Substitutions in a minibinder against a Trichoderma Velvet domain-containing protein

The target is a Velvet domain-containing protein from Trichoderma.

Target sequence: MAVTQLMYHPTVQARVGQVLAPAITVGHPNMDPTAFYYFATPVLLSATGTVVEGLLQGNRAVTGMPINGGAAIQYTLTDLVILAPGTYYIRLDLYGMSTEGANLVAQTNPALVTVSN

Starting minibinder sequence: SAEEIKFEYFKNFVKLDPQAKKFFGKEGVDVNDPDVGDQVIDTVLKKFGKNQDAGKIKKLLKELDKADEDDDFEILMIVMKIAAHIVTILVVN

Predicted starting complex, target first:
């Protein structure tokens, strides 16, 4: 059973073109023994939950770091930028990568992001 | 070798990854071609060259060129990171 667990998830604020702060940090237990590593893909959502294309910049395949001796995987997203003002959510789609490709193992609860001019 | 690891990984990637199978099937990529890895990467860079993830792929290709040819784990990890950016491009576009 896959369980999405946020380790740190404050309301994020930024101006258009500025890096989102504070950095988004998410973790989960290591649950896929076939994965060679994990990565997180941030998905920008509108205030109504619809995927927003073309406005999110930064690393969109963030490598997970093993922590606690490999018992957990942690992600820190430090370089995300949104190109238009508004109220958004960011959801992380978490993948385990293996020789068979990427397997979606979890999705985080969306994080509120406020972007002003 | 880097070429053998790249071939074997991307052959399976195009066959088995749901996003890759769908997209590269439409593009006519031949999973049995020894150059499948290059075809995959070139197709992505041609179609999504202005995408930020394409820039990351180019940097990873430079890292692959510099990798120790005897370090299969290092090579495989770089290849998988390239594939992760490809998946991200396909998911968000």
């Amino acid at each position: 059973m896959a369980v999405t667990q946020l380790m740190y998830h404050p309301t994020v604020q930024a101006r258009v073109g500025q890096v989102l702060a504070p950095a988004i940090t998410v973790g989960h237990p290591n649950m896929d023994p076939t994965a060679f590593y994990y990565f997180a893909t941030p998905v920008l959502l509108s205030a109504t939950g619809t995927v927003v294309e073309g406005l999110l910049q930064g690393n969109r395949a963030v490598t997970g770091m093993p922590i606690n001796g490999g018992a957990a995987i942690q992600y820190t997203l430090t370089d995300l930028v949104i190109l238009a003002p508004g109220t958004y959510y960011i959801r992380l789609d978490l993948y385990g990568m293996s020789t068979e490709g990427a397997n979606l193992v979890a999705q985080t609860n969306p994080a509120l992001v406020t972007v002003s001019n | 070798s880097a070429e053998e690891i790249k071939f074997e990984y991307f052959k399976n990637f195009v066959k088995l990854d749901p996003q890759a199978k769908k997209f590269f099937g439409k593009e006519g990529v031949d999973v049995n071609d020894p150059d499948v890895g290059d075809q995959v990467i070139d197709t992505v860079l041609k179609k999504f060259g202005k995408n930020q993830d394409a820039g990351k792929i180019k940097k990873l290709l430079k890292e692959l060129d510099k990798a120790d040819e005897d370090d299969d784990f290092e090579i495989l990890m770089i290849v998988m990171k390239i594939a992760a950016h490809i998946v991200t491009i396909l998911v968000v576009n």

All structures here are computed rather than measured, and every statement about binding is a prediction drawn from a modelled interface.

The first trial changes binder methionine 80, in the fifth helix, to glutamate. The methionine lies against target Phe36, Tyr37, Met97, Ser98 and Thr99, and its backbone hydrogen-bonds to Tyr37. For this variant, the predicted affinity declines. No reliable bound structure emerges, plausibly because a charge is costly to bury among aromatic and sulfur-containing side chains. The starting design remains the template, meaning the best design so far, on which each new substitution is made.

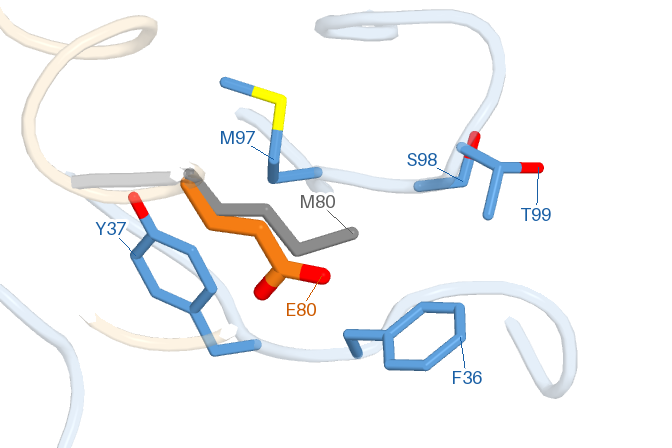
Methionine 80 (gray) to glutamate (orange), overlaid on the earlier pose, with target Phe36, Tyr37 and Met97 to Thr99 in blue. The close-ups each come from a single predicted structure, whose polar contacts are dashed; the text counts only contacts that most of the models share.

Next, binder valine 92, near the end of that helix, changes to asparagine. The valine only grazes target Thr41, Glu53 and Arg60. Relative to the template, the variant is predicted to bind better, and Asn92 is carried forward. It brushes target Thr41 to Leu44, Val51 and Glu53, while binder Phe73 settles against target Phe36. A polar amide may suit this edge of the interface, though such light contacts do not clearly explain the gain.

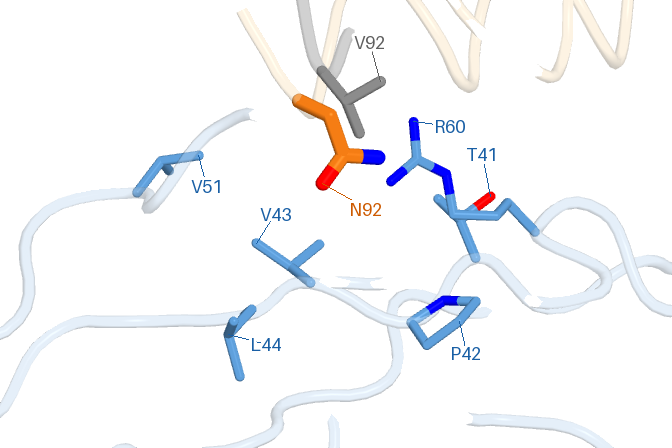
Valine 92 to asparagine, with target Thr41 to Leu44, Val51 and Arg60.

The third trial changes binder valine 91 to glutamate. The valine makes faint contact with target Val43, Val51, Asp93 and Tyr95. With this substitution applied, binding is expected to be greatly reduced, so Val91 stays. The binder can no longer be placed with confidence. A carboxylate here would probably face both nonpolar side chains and the like charge of target Asp93.

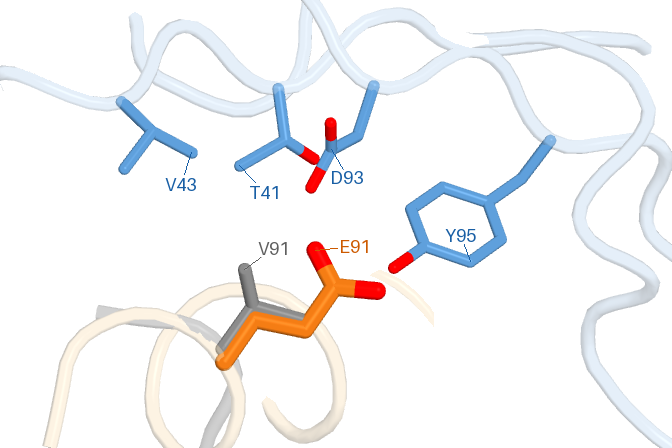
Valine 91 to glutamate, overlaid on the earlier pose, with target Thr41, Val43, Asp93 and Tyr95.

In a binder loop, aspartate 17 changes to proline. The aspartate rests on target Gly101 and hydrogen-bonds to the backbone of Ala102. For the proline variant, the computed affinity holds about steady, and the template is unchanged. Pro17 only skims target Tyr95 and Ala102, and a few contacts shift elsewhere. The aspartate's hydrogen bond therefore seems to be worth little on balance.

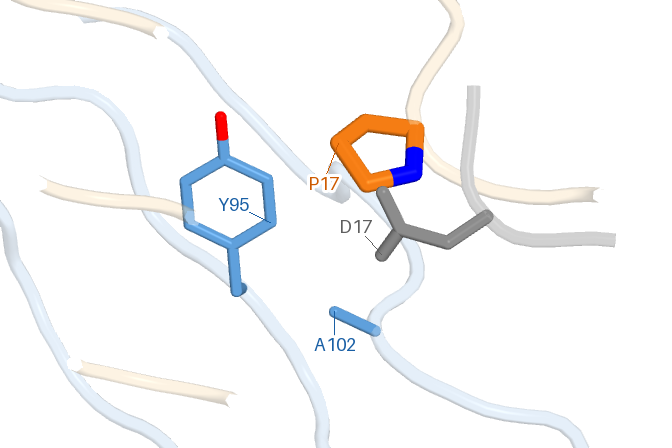
Aspartate 17 to proline, with the old binder overlaid on the new pose beside target Tyr95 and Ala102.

The fifth trial changes binder leucine 16, in the first helix, to asparagine. The leucine leans on target Glu100. Relative to the template, this variant is predicted to bind better, and Asn16 is kept. It hydrogen-bonds to the backbone of target Glu100, while binder Asn12 gains a bond to the backbone of target Thr99 and a contact with Glu100. Some contacts with target Ala102 are lost, but pairing amides with this loop's backbone apparently outweighs them.

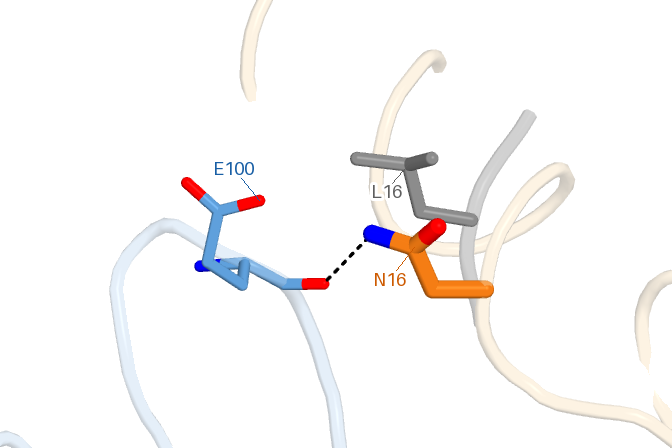
Leucine 16 to asparagine, beside target Glu100.

Back in the fifth helix, binder lysine 81 changes to leucine. In the template, the lysine has only slight contact with target Tyr37. With leucine in place, predicted binding is sharply reduced, and Lys81 stays. The variant has no dependable bound structure, and the lysine's sparse contacts do not explain so large a loss.

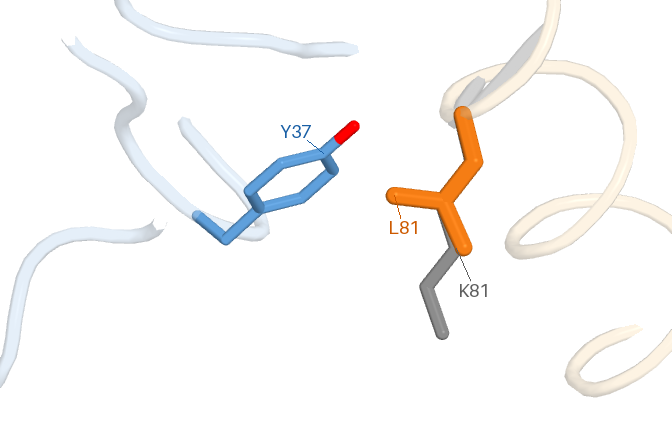
Lysine 81 to leucine, overlaid on the earlier pose beside target Tyr37.

The seventh trial changes binder asparagine 12 to histidine. The asparagine bonds to the backbone of target Thr99 and lies against Glu100. For the histidine variant, the modelled affinity declines steeply, so Asn12 is retained. His12 hardly reaches either residue, and binder Tyr9, Phe13 and Asn16 each lose a contact. The bulkier ring probably disturbs how the whole first helix sits on the target.

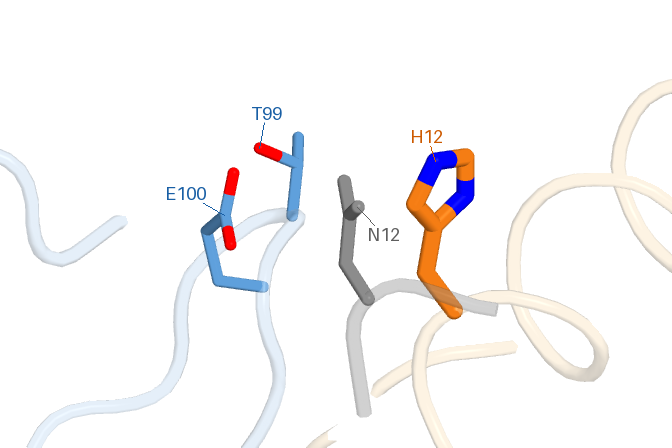
Asparagine 12 to histidine, with target Thr99 and Glu100.

Binder asparagine 16, which bonds to the backbone of target Glu100, then changes to aspartate. Relative to the template, the variant is expected to bind far worse, and Asn16 stays. Its placement on the target is uncertain. Aspartate has nearly the same shape as asparagine, so chemistry is the likely cause: its side chain cannot donate a hydrogen bond, and it brings a negative charge close to target Glu100.

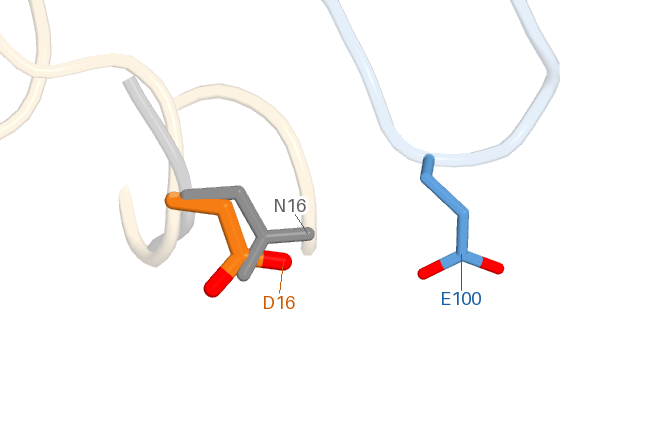
Asparagine 16 to aspartate, overlaid on the earlier pose beside target Glu100.

The ninth trial changes asparagine 51, in a binder loop, to aspartate. The asparagine hydrogen-bonds to target Arg60. With this substitution applied, predicted binding is enhanced, and Asp51 joins the template. It forms a salt bridge with Arg60, which binder Asn92 now also touches, although binder Gln52 and Thr88 each give up an interaction. The same exchange that is disfavored beside a glutamate likely helps here because its partner is positive.

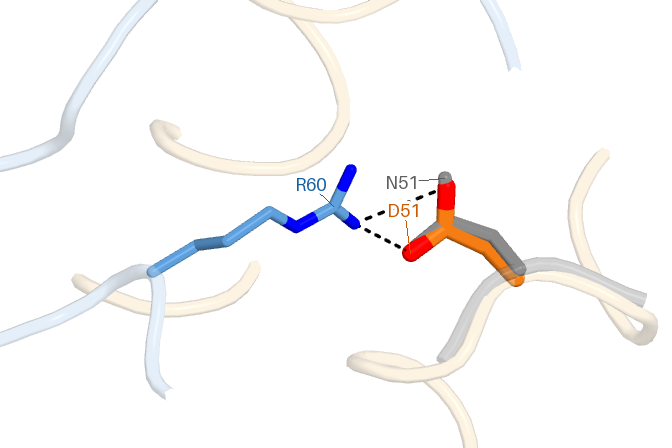
Asparagine 51 to aspartate, beside target Arg60.

Next, binder phenylalanine 13, which sits against target Ala102, changes to glutamate. For this variant, the computed affinity declines, and Phe13 stays. Glu13 bonds to the backbone of Ala102, and binder Thr88 regains a bond to target Thr41. These hydrogen bonds presumably fail to repay the loss of the ring and the cost of stripping water from a charge.

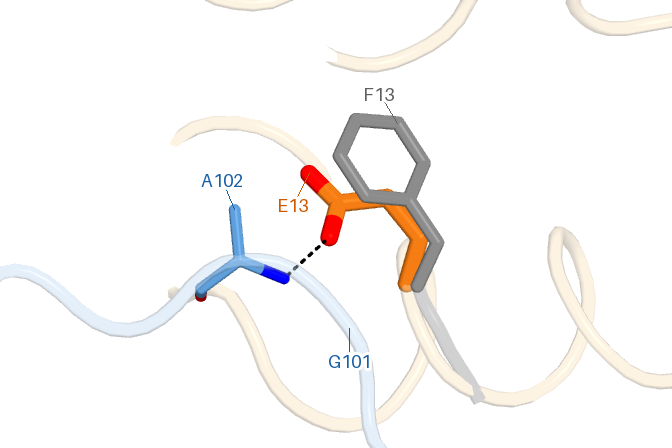
Phenylalanine 13 to glutamate, with target Gly101 and Ala102.

The eleventh trial combines two binder substitutions, aspartate 17 to isoleucine and alanine 84 to isoleucine. The aspartate by now only grazes target Tyr95 and Ala102, while the alanine rests on target Phe39. Relative to the template, the pair is predicted to bind far worse, and neither is kept. Ile17 meets Tyr95 and Ala102, Ile84 contacts target Tyr37 and Met97 instead of Phe39, and binder Asn12 and Asn16 lose their bonds to the target backbone. Extra bulk at 84 may shift the binder, but the two effects cannot be separated.

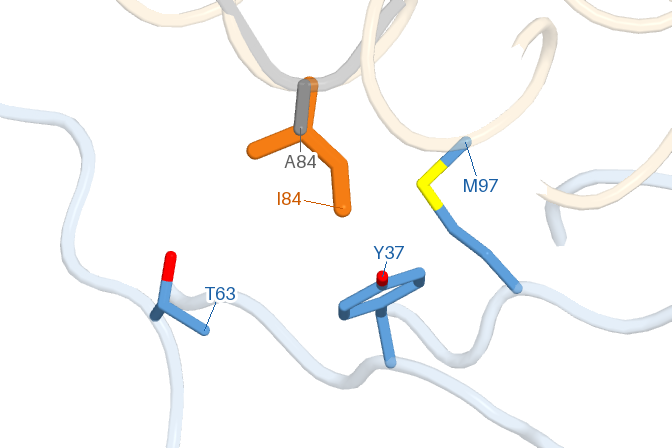
Alanine 84 to isoleucine, with the old binder overlaid on the new pose beside target Tyr37, Thr63 and Met97.

In the first helix, binder tyrosine 9 changes to leucine. The tyrosine bonds to the backbone of target Ser98 and lies over Thr99 and Gly101. With leucine in place, binding is expected to be much reduced, so Tyr9 stays. Leu9 only brushes this stretch of the target, probably because it lacks both the ring's reach and a hydroxyl to bond with.

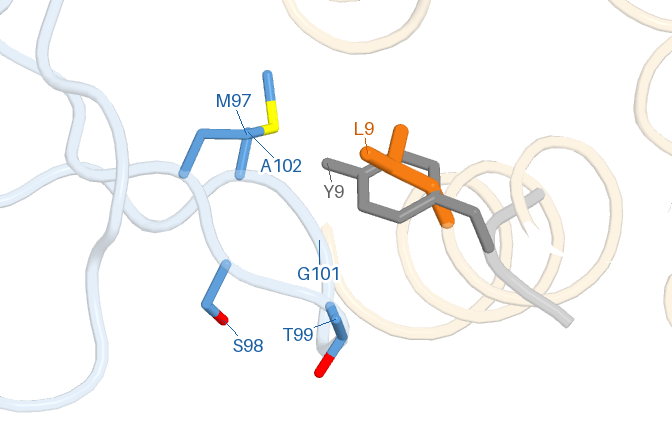
Tyrosine 9 to leucine, with target Met97, Ser98, Thr99, Gly101 and Ala102.

The thirteenth trial changes binder aspartate 17 to phenylalanine and lysine 26 to alanine. The aspartate lightly touches target Tyr95 and Ala102, and the lysine, in the second helix, has no lasting target contact. For this double variant, the predicted affinity improves, and both substitutions enter the template. Phe17 presses against Tyr95 and Ala102, while Ala26 stays out of contact and binder Val91 and Asn92 each lose a contact. The new aromatic packing is a plausible reason, but neither substitution is tested alone.

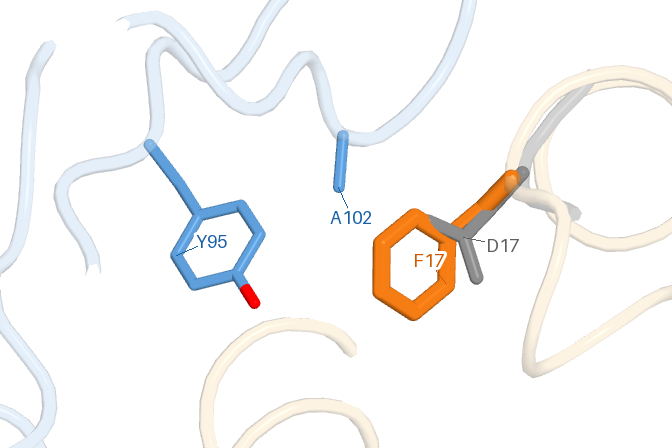
Aspartate 17 to phenylalanine, with target Tyr95 and Ala102.

Binder phenylalanine 17, resting on target Tyr95 and Ala102, then changes to isoleucine. Relative to the template, the variant is modelled as binding far worse, and Phe17 stays. Ile17 keeps Ala102 but loses Tyr95, and several contacts rearrange elsewhere. Nonpolar character alone seems insufficient here, and the long, flat ring probably fits better than a branched side chain.

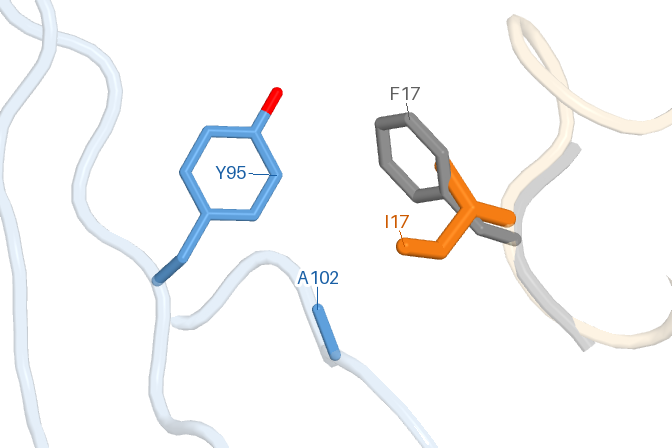
Phenylalanine 17 to isoleucine, with target Tyr95 and Ala102.

The fifteenth trial changes binder valine 87, which nestles against target Phe39 and Tyr95, to leucine. With this substitution applied, predicted binding is greatly reduced, and Val87 is retained. Leu87 touches the same residues, but binder Phe17 loses target Ala102, and binder Thr88 loses its bond to the backbone of target Arg60. One extra carbon may be enough to wedge a snug interface apart.

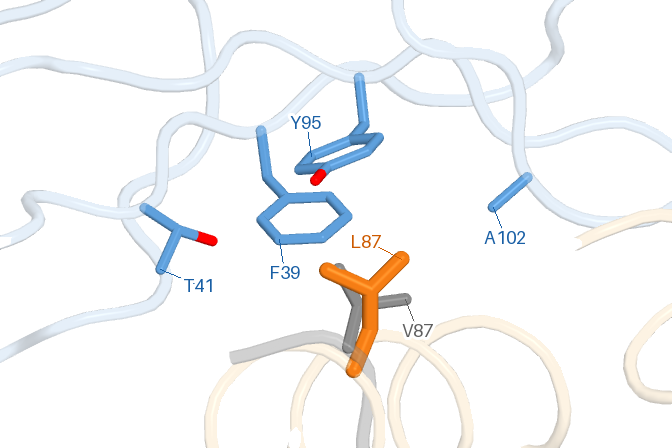
Valine 87 to leucine, with target Phe39, Thr41, Tyr95 and Ala102.

Binder phenylalanine 13, still against target Ala102, next changes to isoleucine. For this variant, the computed affinity declines sharply, and Phe13 stays. Ile13 contacts target Gly101 instead, and binder Tyr9 and Gln52 gain contacts that do not compensate. Since both a charged and a nonpolar replacement fare worse, the ring's shape probably matters.

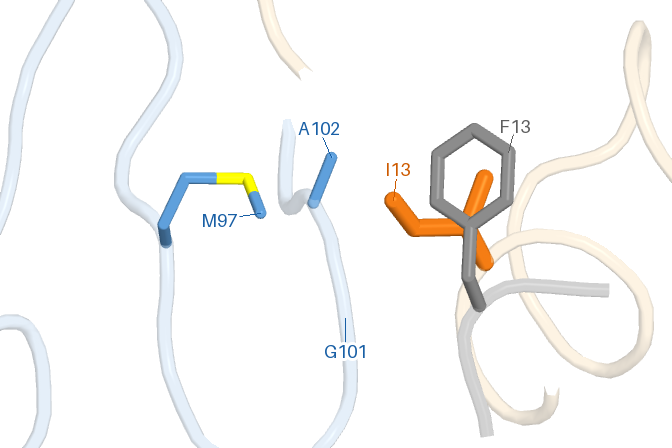
Phenylalanine 13 to isoleucine, with target Met97, Gly101 and Ala102.

The best design overall carries leucine 16 to asparagine, aspartate 17 to phenylalanine, lysine 26 to alanine, asparagine 51 to aspartate and valine 92 to asparagine. It is predicted to bind far better than the start, and its interface is modelled with confidence.

Final sequence: SAEEIKFEYFKNFVKNFPQAKKFFGAEGVDVNDPDVGDQVIDTVLKKFGKDQDAGKIKKLLKELDKADEDDDFEILMIVMKIAAHIVTILVNN

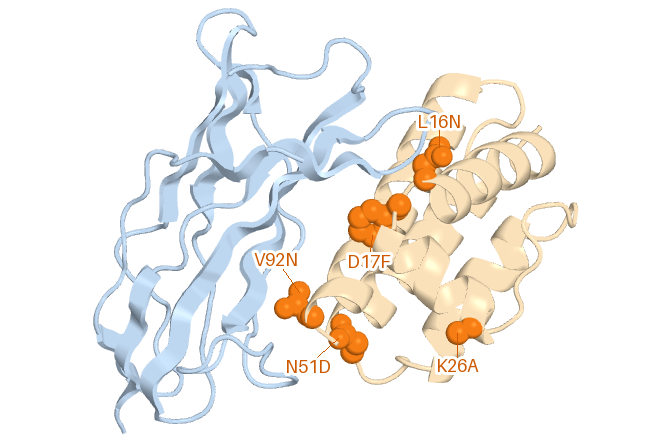
The final complex, with the target in pale blue, the binder in pale orange and side chains that differ from the start as orange spheres.

Against this target, the predictions favor a closely fitted nonpolar face on the binder's fifth helix. Binder Phe73, Leu76, Met77 and Met80 cover target Phe36 and Tyr37, while the small binder residues Ala84 and Val87 meet target Phe39. Toward the helix's end, polar Thr88 and Asn92 bond to target Thr41 and the backbone of Pro42, respectively.

Along target Ser98 to Ala102 and nearby Tyr95, they favor neutral hydrogen-bonding side chains at binder Tyr9, Asn12 and Asn16, with aromatic rings at 13 and 17. Negative charge is favored at binder 51 and 53, where aspartates pair with target Arg60. On the binder, the predictions argue against acidic residues at 13, 16, 80 and 91, aliphatic replacements for the rings at 9, 13 and 17, leucine at 81, and added bulk at 12, 87 and possibly 84.